A loop phenylalanine, touched by both helices of the starting binder, was the landmark of this site on an SH3b domain-containing protein from Staphylococcaceae. The binder was a 63-residue minibinder. Nothing was measured experimentally; all structures and binding effects were computational predictions.

Target, possibly one domain of the protein: MSEQATFKVGSEQIAVHMIGPFVNMAISGWLQPGESIKYDEVMLQDGHVWVGYDSYNGRRYLPIRTWNRVAPPNHGVGSLWGVIK

Starting binder: MTKAEQRYVARLDKLMAQLVVKNARLVEMMNTGKASKTGIDKLGAEMRKIFRALRATQDAYNQ

The two are predicted to dock like this:
Amino acid sequence: MSEQATFKVGSEQIAVHMIGPFVNMAISGWLQPGESIKYDEVMLQDGHVWVGYDSYNGRRYLPIRTWNRVAPPNHGVGSLWGVIK
Amino acid sequence: MTKAEQRYVARLDKLMAQLVVKNARLVEMMNTGKASKTGIDKLGAEMRKIFRALRATQDAYNQ
């Protein structure tokens, strides 16, 4: 799903993944508390809600909350690991 | 589980297994420093193609 917004990391760093929105995908780095990214994609995958965005070195995927693996519209999600603005 | 659901699950399992194998290779290449940037980028492109196929499979079944 396409969506443009900014996500700011809350109290704990979050791993940034390459290739696709899966927790076992290679990690390219971590966003630190207070760091923000502008994303243009939202995905439900691998037990999480992910955002996708273009970085200077390629496409990146960041998990922003848990997802209960139930397809919309009856899906459930956990607390956001930051703020969306 | 219906036959359609069985085929769907089997397709996802196959695509995910391919992605997992290639991801392990990518992590190894990055960690050992033995691979060229070109080799890493080529493997990444292969993996992105598999990921897109996985998403397309999910979208088609859920339409």
């Amino acid at each position: 799903m396409s969506e443009q917004a900014t996500f700011k990391v809350g109290s704990e760093q979050i791993a940034v993944h390459m290739i696709g929105p899966f927790v076992n995908m290679a990690i390219s780095g971590w966003l630190q508390p207070g760091e923000s990214i502008k994303y243009d994609e939202v995905m439900l995958q691998d037990g999480h809600v992910w955002v996708g965005y273009d970085s200077y070195n390629g496409r990146r995927y960041l998990p922003i909350r848990t997802w209960n693996r139930v397809a919309p519209p009856n899906h459930g999600v956990g607390s956001l690991w930051g703020v969306i603005k | 589980m219906t036959k359609a659901e069985q085929r769907y699950v089997a397709r996802l399992d196959k695509l995910m297994a391919q992605l997992v194998v290639k991801n392990a290779r990518l992590v190894e290449m990055m960690n050992t420093g033995k691979a060229s940037k070109t080799g890493i980028d080529k493997l990444g492109a292969e993996m992105r193609k598999i990921f897109r196929a996985l998403r397309a499979t999910q979208d088609a079944y859920n339409q």

Each mutant was made from, and compared with, the best binder so far, called the template.

## Mutant 1: L19Y, V20R

In binder helix 1, L19 grazed target I19, F22 and M25, and V20 grazed target N24. L19Y with V20R weakened predicted binding. No reliable pose emerged, though the larger side chains may have crowded the target loop.

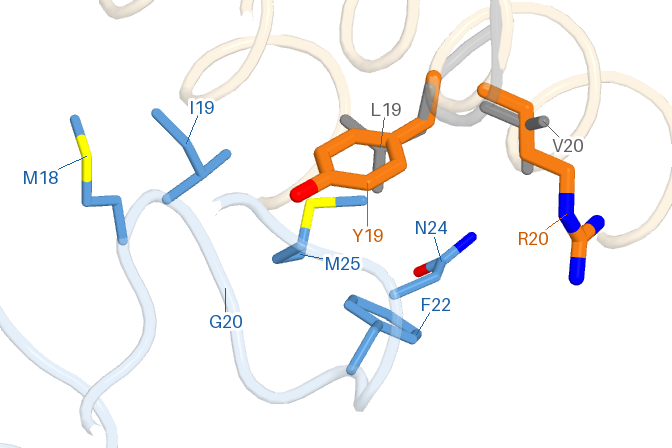
L19Y and V20R overlaid on the template's pose near target I19, F22, N24 and M25, with old side chains gray, new ones orange and target residues blue. Only one of the repeated predictions is pictured each time, with dashes for its possible hydrogen bonds; the text follows the consensus of the predictions, so the two can differ.

## Mutant 2: M47L, F51Y

In binder helix 2, M47 rested on target I19, and F51 on target G20, P21, F22 and Y61. According to the prediction, M47L with F51Y left the binder about as good at holding the target. The pose was uncertain; these conservative replacements may have mattered little or offset each other.

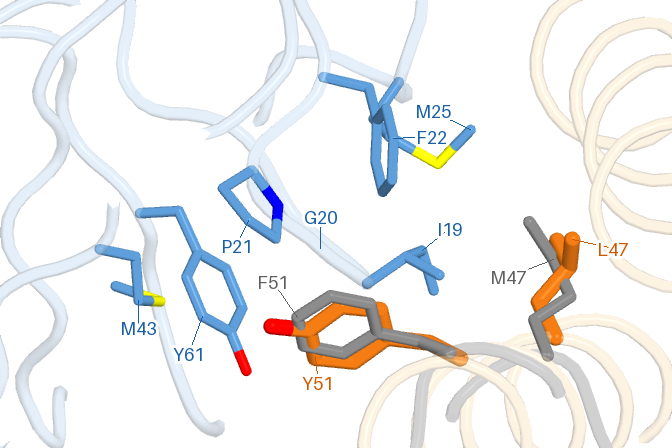
F51Y and M47L beside target I19, P21, F22 and Y61.

## Mutant 3: R48V

Binder R48, in helix 2, lay against target I19. With R48V introduced, predicted affinity rose sharply, and this mutant became the template. The valine only brushed target I19, while binder R55 gained a salt bridge to target E41. Removing a long, charged side chain may have let this helix settle differently, an indirect benefit that could depend on the surrounding sequence.

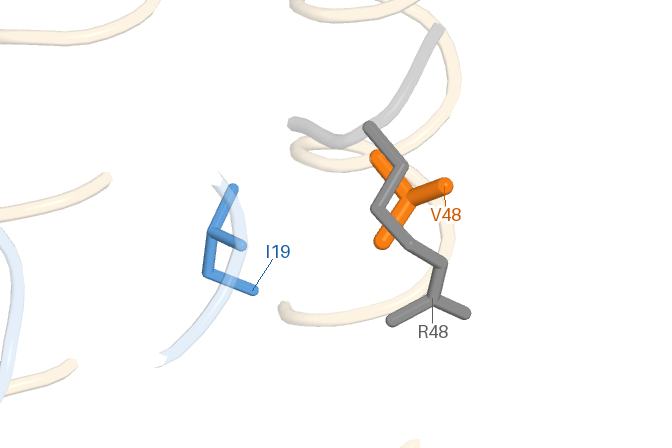
R48V beside target I19.

## Mutant 4: N23Y, R55H

Binder N23, in helix 1, hydrogen-bonded to the backbone of target N24 and A26 and touched target M25; binder R55 paired with target E41 and touched target M43. Versus the template, N23Y with R55H was predicted to bind far worse. No dependable pose showed why, but both sets of polar contacts were at risk.

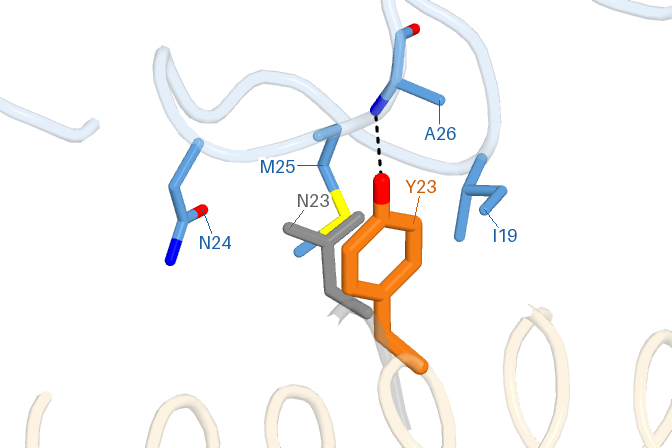
N23Y beside target N24, M25 and A26.

## Mutant 5: V27F, M47E

Binder V27, in helix 1, met target A26, and binder M47 met target I19. Set against the template, the V27F, M47E mutant was far inferior in computed binding. Its contacts were unresolved. Phenylalanine may have been too bulky, or glutamate's charge costly beside a hydrophobic isoleucine.

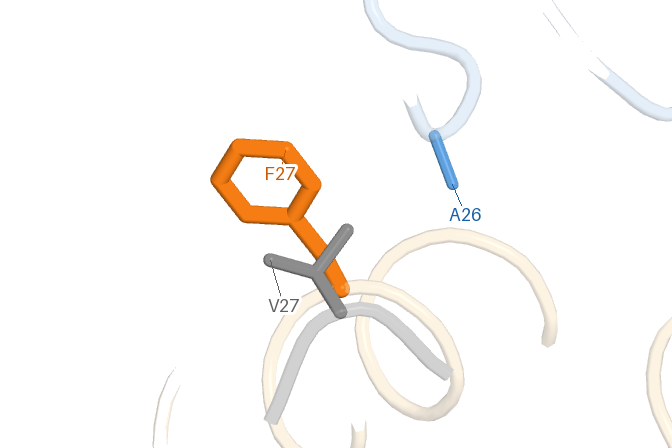
V27F beside target A26.

## Mutant 6: N23M, R55Y

Binder N23 held the target loop's backbone, and binder R55 reached target E41 and M43. N23M with R55Y greatly weakened predicted binding. No trustworthy pose resulted. Methionine lacks asparagine's hydrogen-bonding amide and tyrosine lacks arginine's charge, so either could have been responsible.

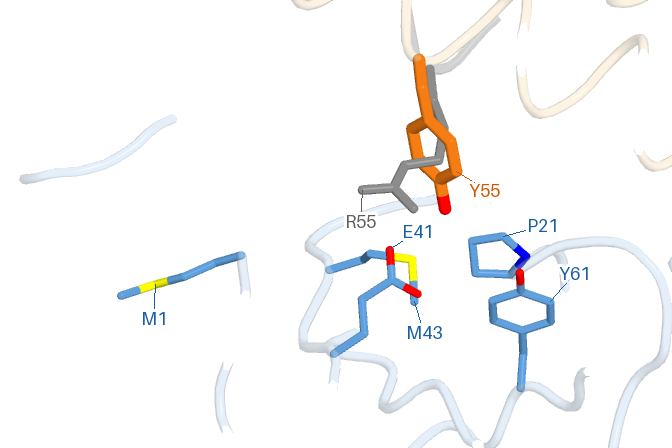
R55Y overlaid on the template's pose near target E41, M43 and Y61.

## Mutant 7: M47L, V48R

Binder M47 leaned on target I19, which binder V48 only skimmed. According to the prediction, M47L with V48R made the binder much worse at holding the target. Its placement was uncertain. Restoring arginine plausibly undid the earlier gain, although leucine may have contributed.

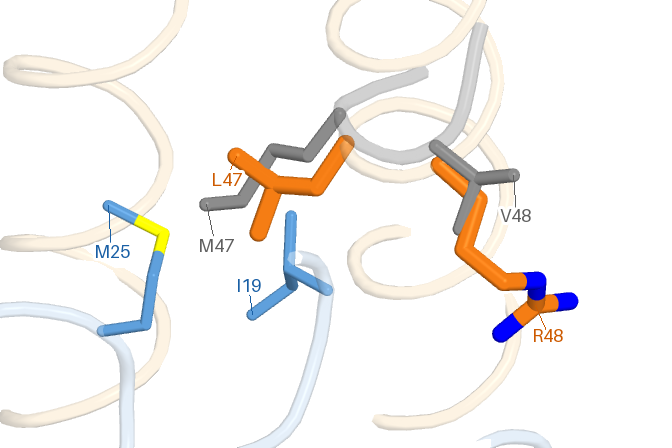
M47L and V48R beside target I19 and M25.

## Mutant 8: V20D, F51Y

Binder V20 scarcely reached target N24, while binder F51 covered target G20, P21, F22 and Y61. With V20D and F51Y introduced, predicted affinity rose, and both entered the template.

Binder D20 hydrogen-bonded to target N24, and the tyrosine kept the old ring's partners. Binder L19 now packed against target F22 and M25, while binder R55 lost contact with target M43. Aspartate can accept a hydrogen bond from asparagine, as valine cannot, which may have helped, but neither replacement was tested alone.

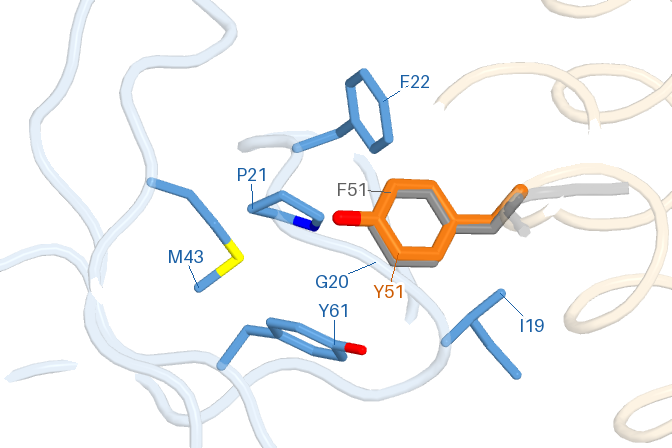
F51Y beside target G20, P21, F22 and Y61.

## Mutant 9: L19K, L26V

In helix 1, binder L19 contacted target F22 and M25, and binder L26 contacted target I19 and A26. Versus the template, L19K with L26V was predicted to bind far worse. The complex could not be modelled reliably. Lysine may have brought charge into a hydrophobic patch, or the shorter valine left a gap.

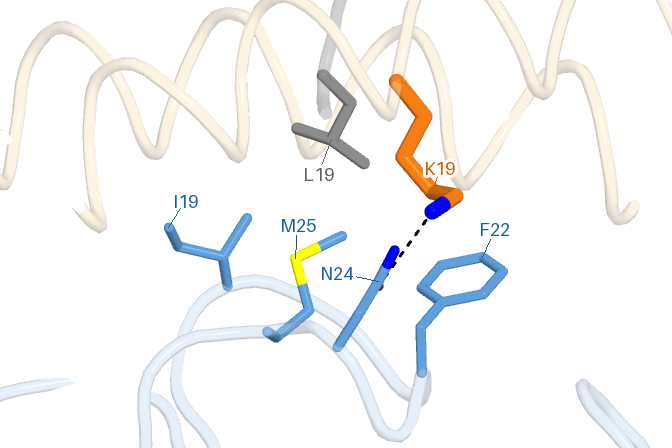
L19K beside target F22 and M25.

## Mutant 10: R55P, Q58V

Late in helix 2, binder R55 paired with target E41, and binder Q58 hydrogen-bonded to target Q45. The R55P, Q58V mutant proved far inferior to the template in computed binding. No clear pose was obtained. Neither new side chain could supply those polar interactions, and proline probably disturbed the helix.

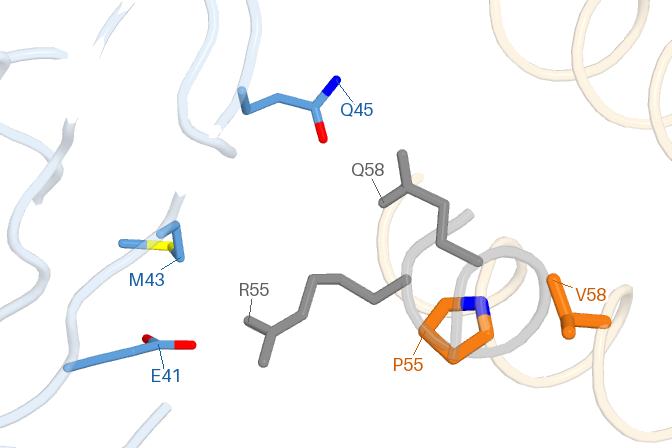
R55P and Q58V beside target E41, M43 and Q45.

## Mutant 11: L54E, R55L

Binder L54, in helix 2, sat against target F22, next to the bridge from binder R55 to target E41. L54E with R55L severely weakened predicted binding. The new contacts were unknown, but charge beside the aromatic ring and loss of the salt bridge were both plausible causes.

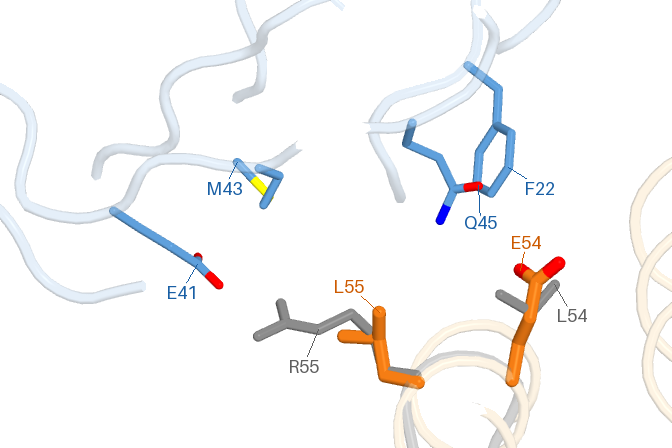
R55L and L54E overlaid on the template's pose near target F22, E41, M43 and Q45.

## Mutant 12: L54I

Binder L54, in contact with target F22, was exchanged for its isomer. According to the prediction, L54I made the binder little better or worse at holding the target. Isoleucine made no consistent target contact, suggesting that leucine's packing had contributed little.

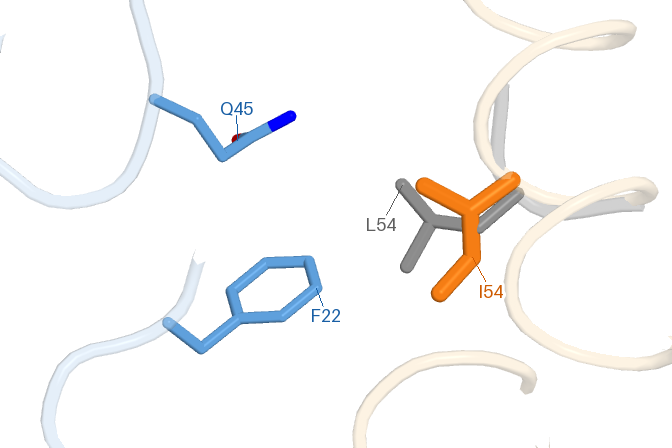
L54I beside target F22 and Q45.

## Mutant 13: L19V, Q58H

Binder L19 lay on target F22 and M25, and binder Q58 bonded to target Q45. With L19V and Q58H introduced, predicted affinity fell steeply. The pose was unreliable. Valine may have fallen short of the hydrophobic patch, or histidine missed glutamine's hydrogen-bond geometry.

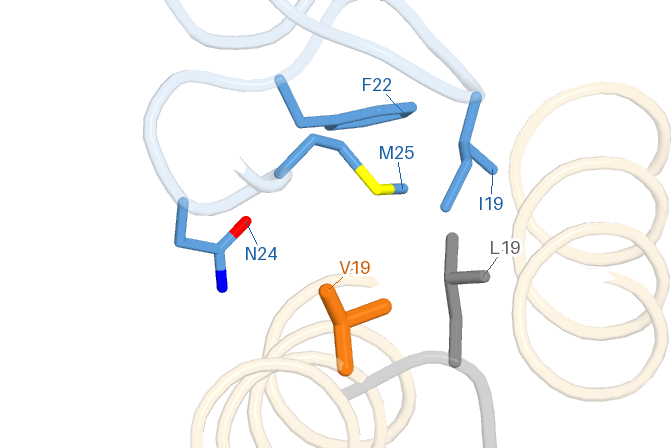
L19V beside target F22 and M25.

## Mutant 14: G39E, L54Y

In binder helix 2, G39 had no regular target partner, while L54 touched target F22. Versus the template, G39E with L54Y was predicted to bind better, and both were carried forward.

Binder Y54 kept the contact with target F22 and added a hydrogen bond to target Q45; binder E39 found no steady partner. A ring tipped with a hydroxyl seemed suited to this aromatic and polar spot, although glutamate could also have helped by stabilizing the helix.

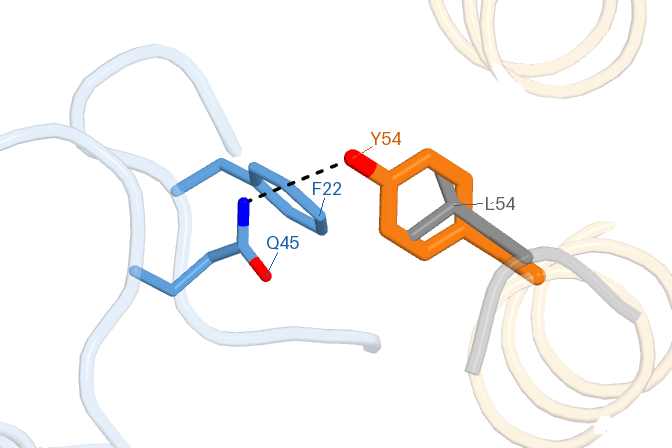
L54Y beside target F22 and Q45.

## Mutant 15: N23Y

Binder N23, bonded to the backbone of target N24 and A26, was now replaced alone. Set against the template, N23Y was far inferior in computed binding. No credible pose remained, but the loss belonged to this position. A bulky ring probably could not substitute for a compact amide fitted against the backbone.

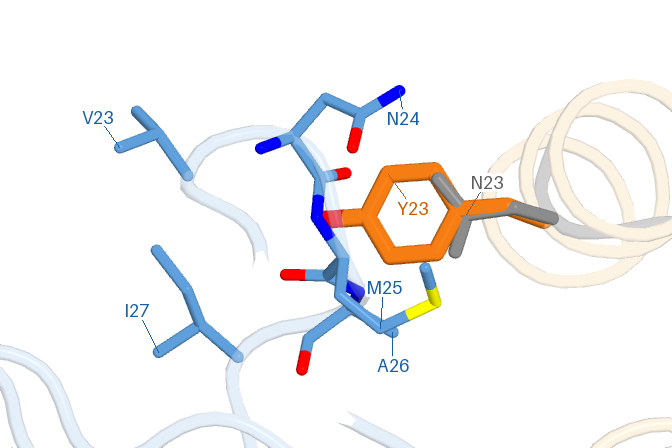
N23Y overlaid on the template's pose near target N24, M25 and A26.

## Mutant 16: G44Y

Binder G44, in helix 2, made glancing contact with target I19. G44Y had essentially no effect on predicted binding and was not kept. Tyrosine packed against target M18 and I19 and hydrogen-bonded to the backbone of target R59. Why these added contacts brought no gain was unclear.

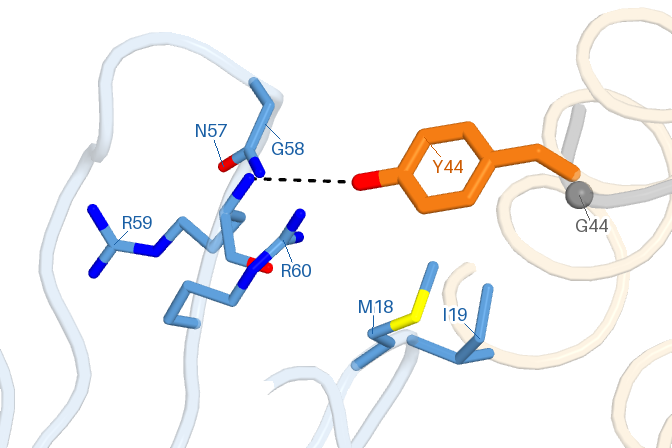
G44Y beside target M18, I19 and R59.

## Mutant 17: T38G, V48R

In binder helix 2, T38 had no lasting target contact, and V48 brushed target I19. According to the prediction, T38G with V48R left the binder about as good at holding the target, so the template stood. Glycine gained no partner, and arginine only grazed target I19. The contacts did not explain the contrast with mutant 7; arginine's cost apparently depended on the rest of the binder.

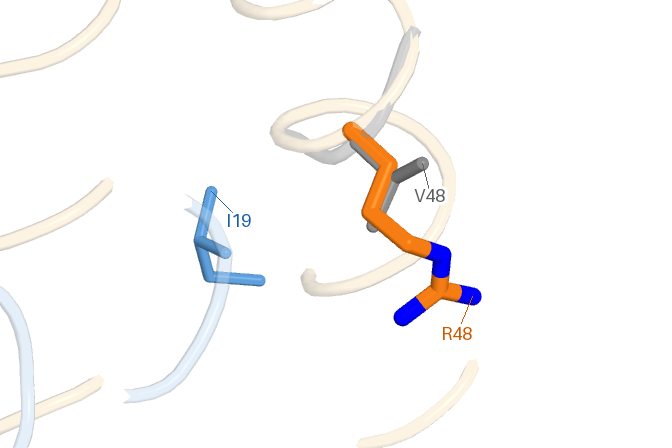
V48R beside target I19.

## The resulting binder

Mutant 14 was the best overall, carrying V20D, G39E, R48V, F51Y and L54Y. Its predicted binding was far better than the starting binder's, and its interface was modelled with confidence.

Final binder: MTKAEQRYVARLDKLMAQLDVKNARLVEMMNTGKASKTEIDKLGAEMVKIYRAYRATQDAYNQ

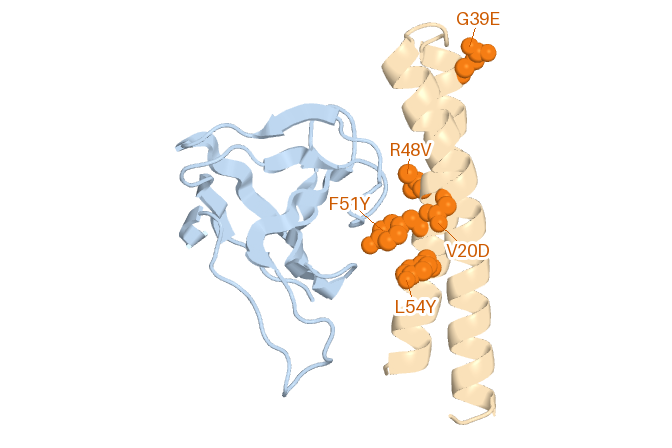
The whole final complex, with the target pale blue, the binder pale orange and side chains that differ from the start as orange spheres.

## What the predictions favored

In binder helix 1, the predictions favored asparagine at 23 to hydrogen-bond with the backbone of target N24 and A26, accompanied by aspartate at 20 for target N24. Hydrophobic binder residues M16, L19, L26, V27 and M30, with M47 from helix 2, covered target M18, I19, F22, M25 and A26.

In binder helix 2, they favored an aromatic ring at 51 over target I19 through F22 and Y61, and tyrosine at 54 spanning target F22 and Q45. Binder R55 supplied a positive charge for target E41, and binder Q58 an amide for target Q45. Valine was the safer choice at binder position 48, though arginine was tolerated in one setting.

The clearest thing to avoid was a bulky ring at binder position 23. Paired replacements, which left individual blame uncertain, also argued against charge at binder positions 19, 47 or 54, shorter side chains at 19 or 26, extra bulk at 19, 20 or 27, and removal of the polar contacts at 55 and 58.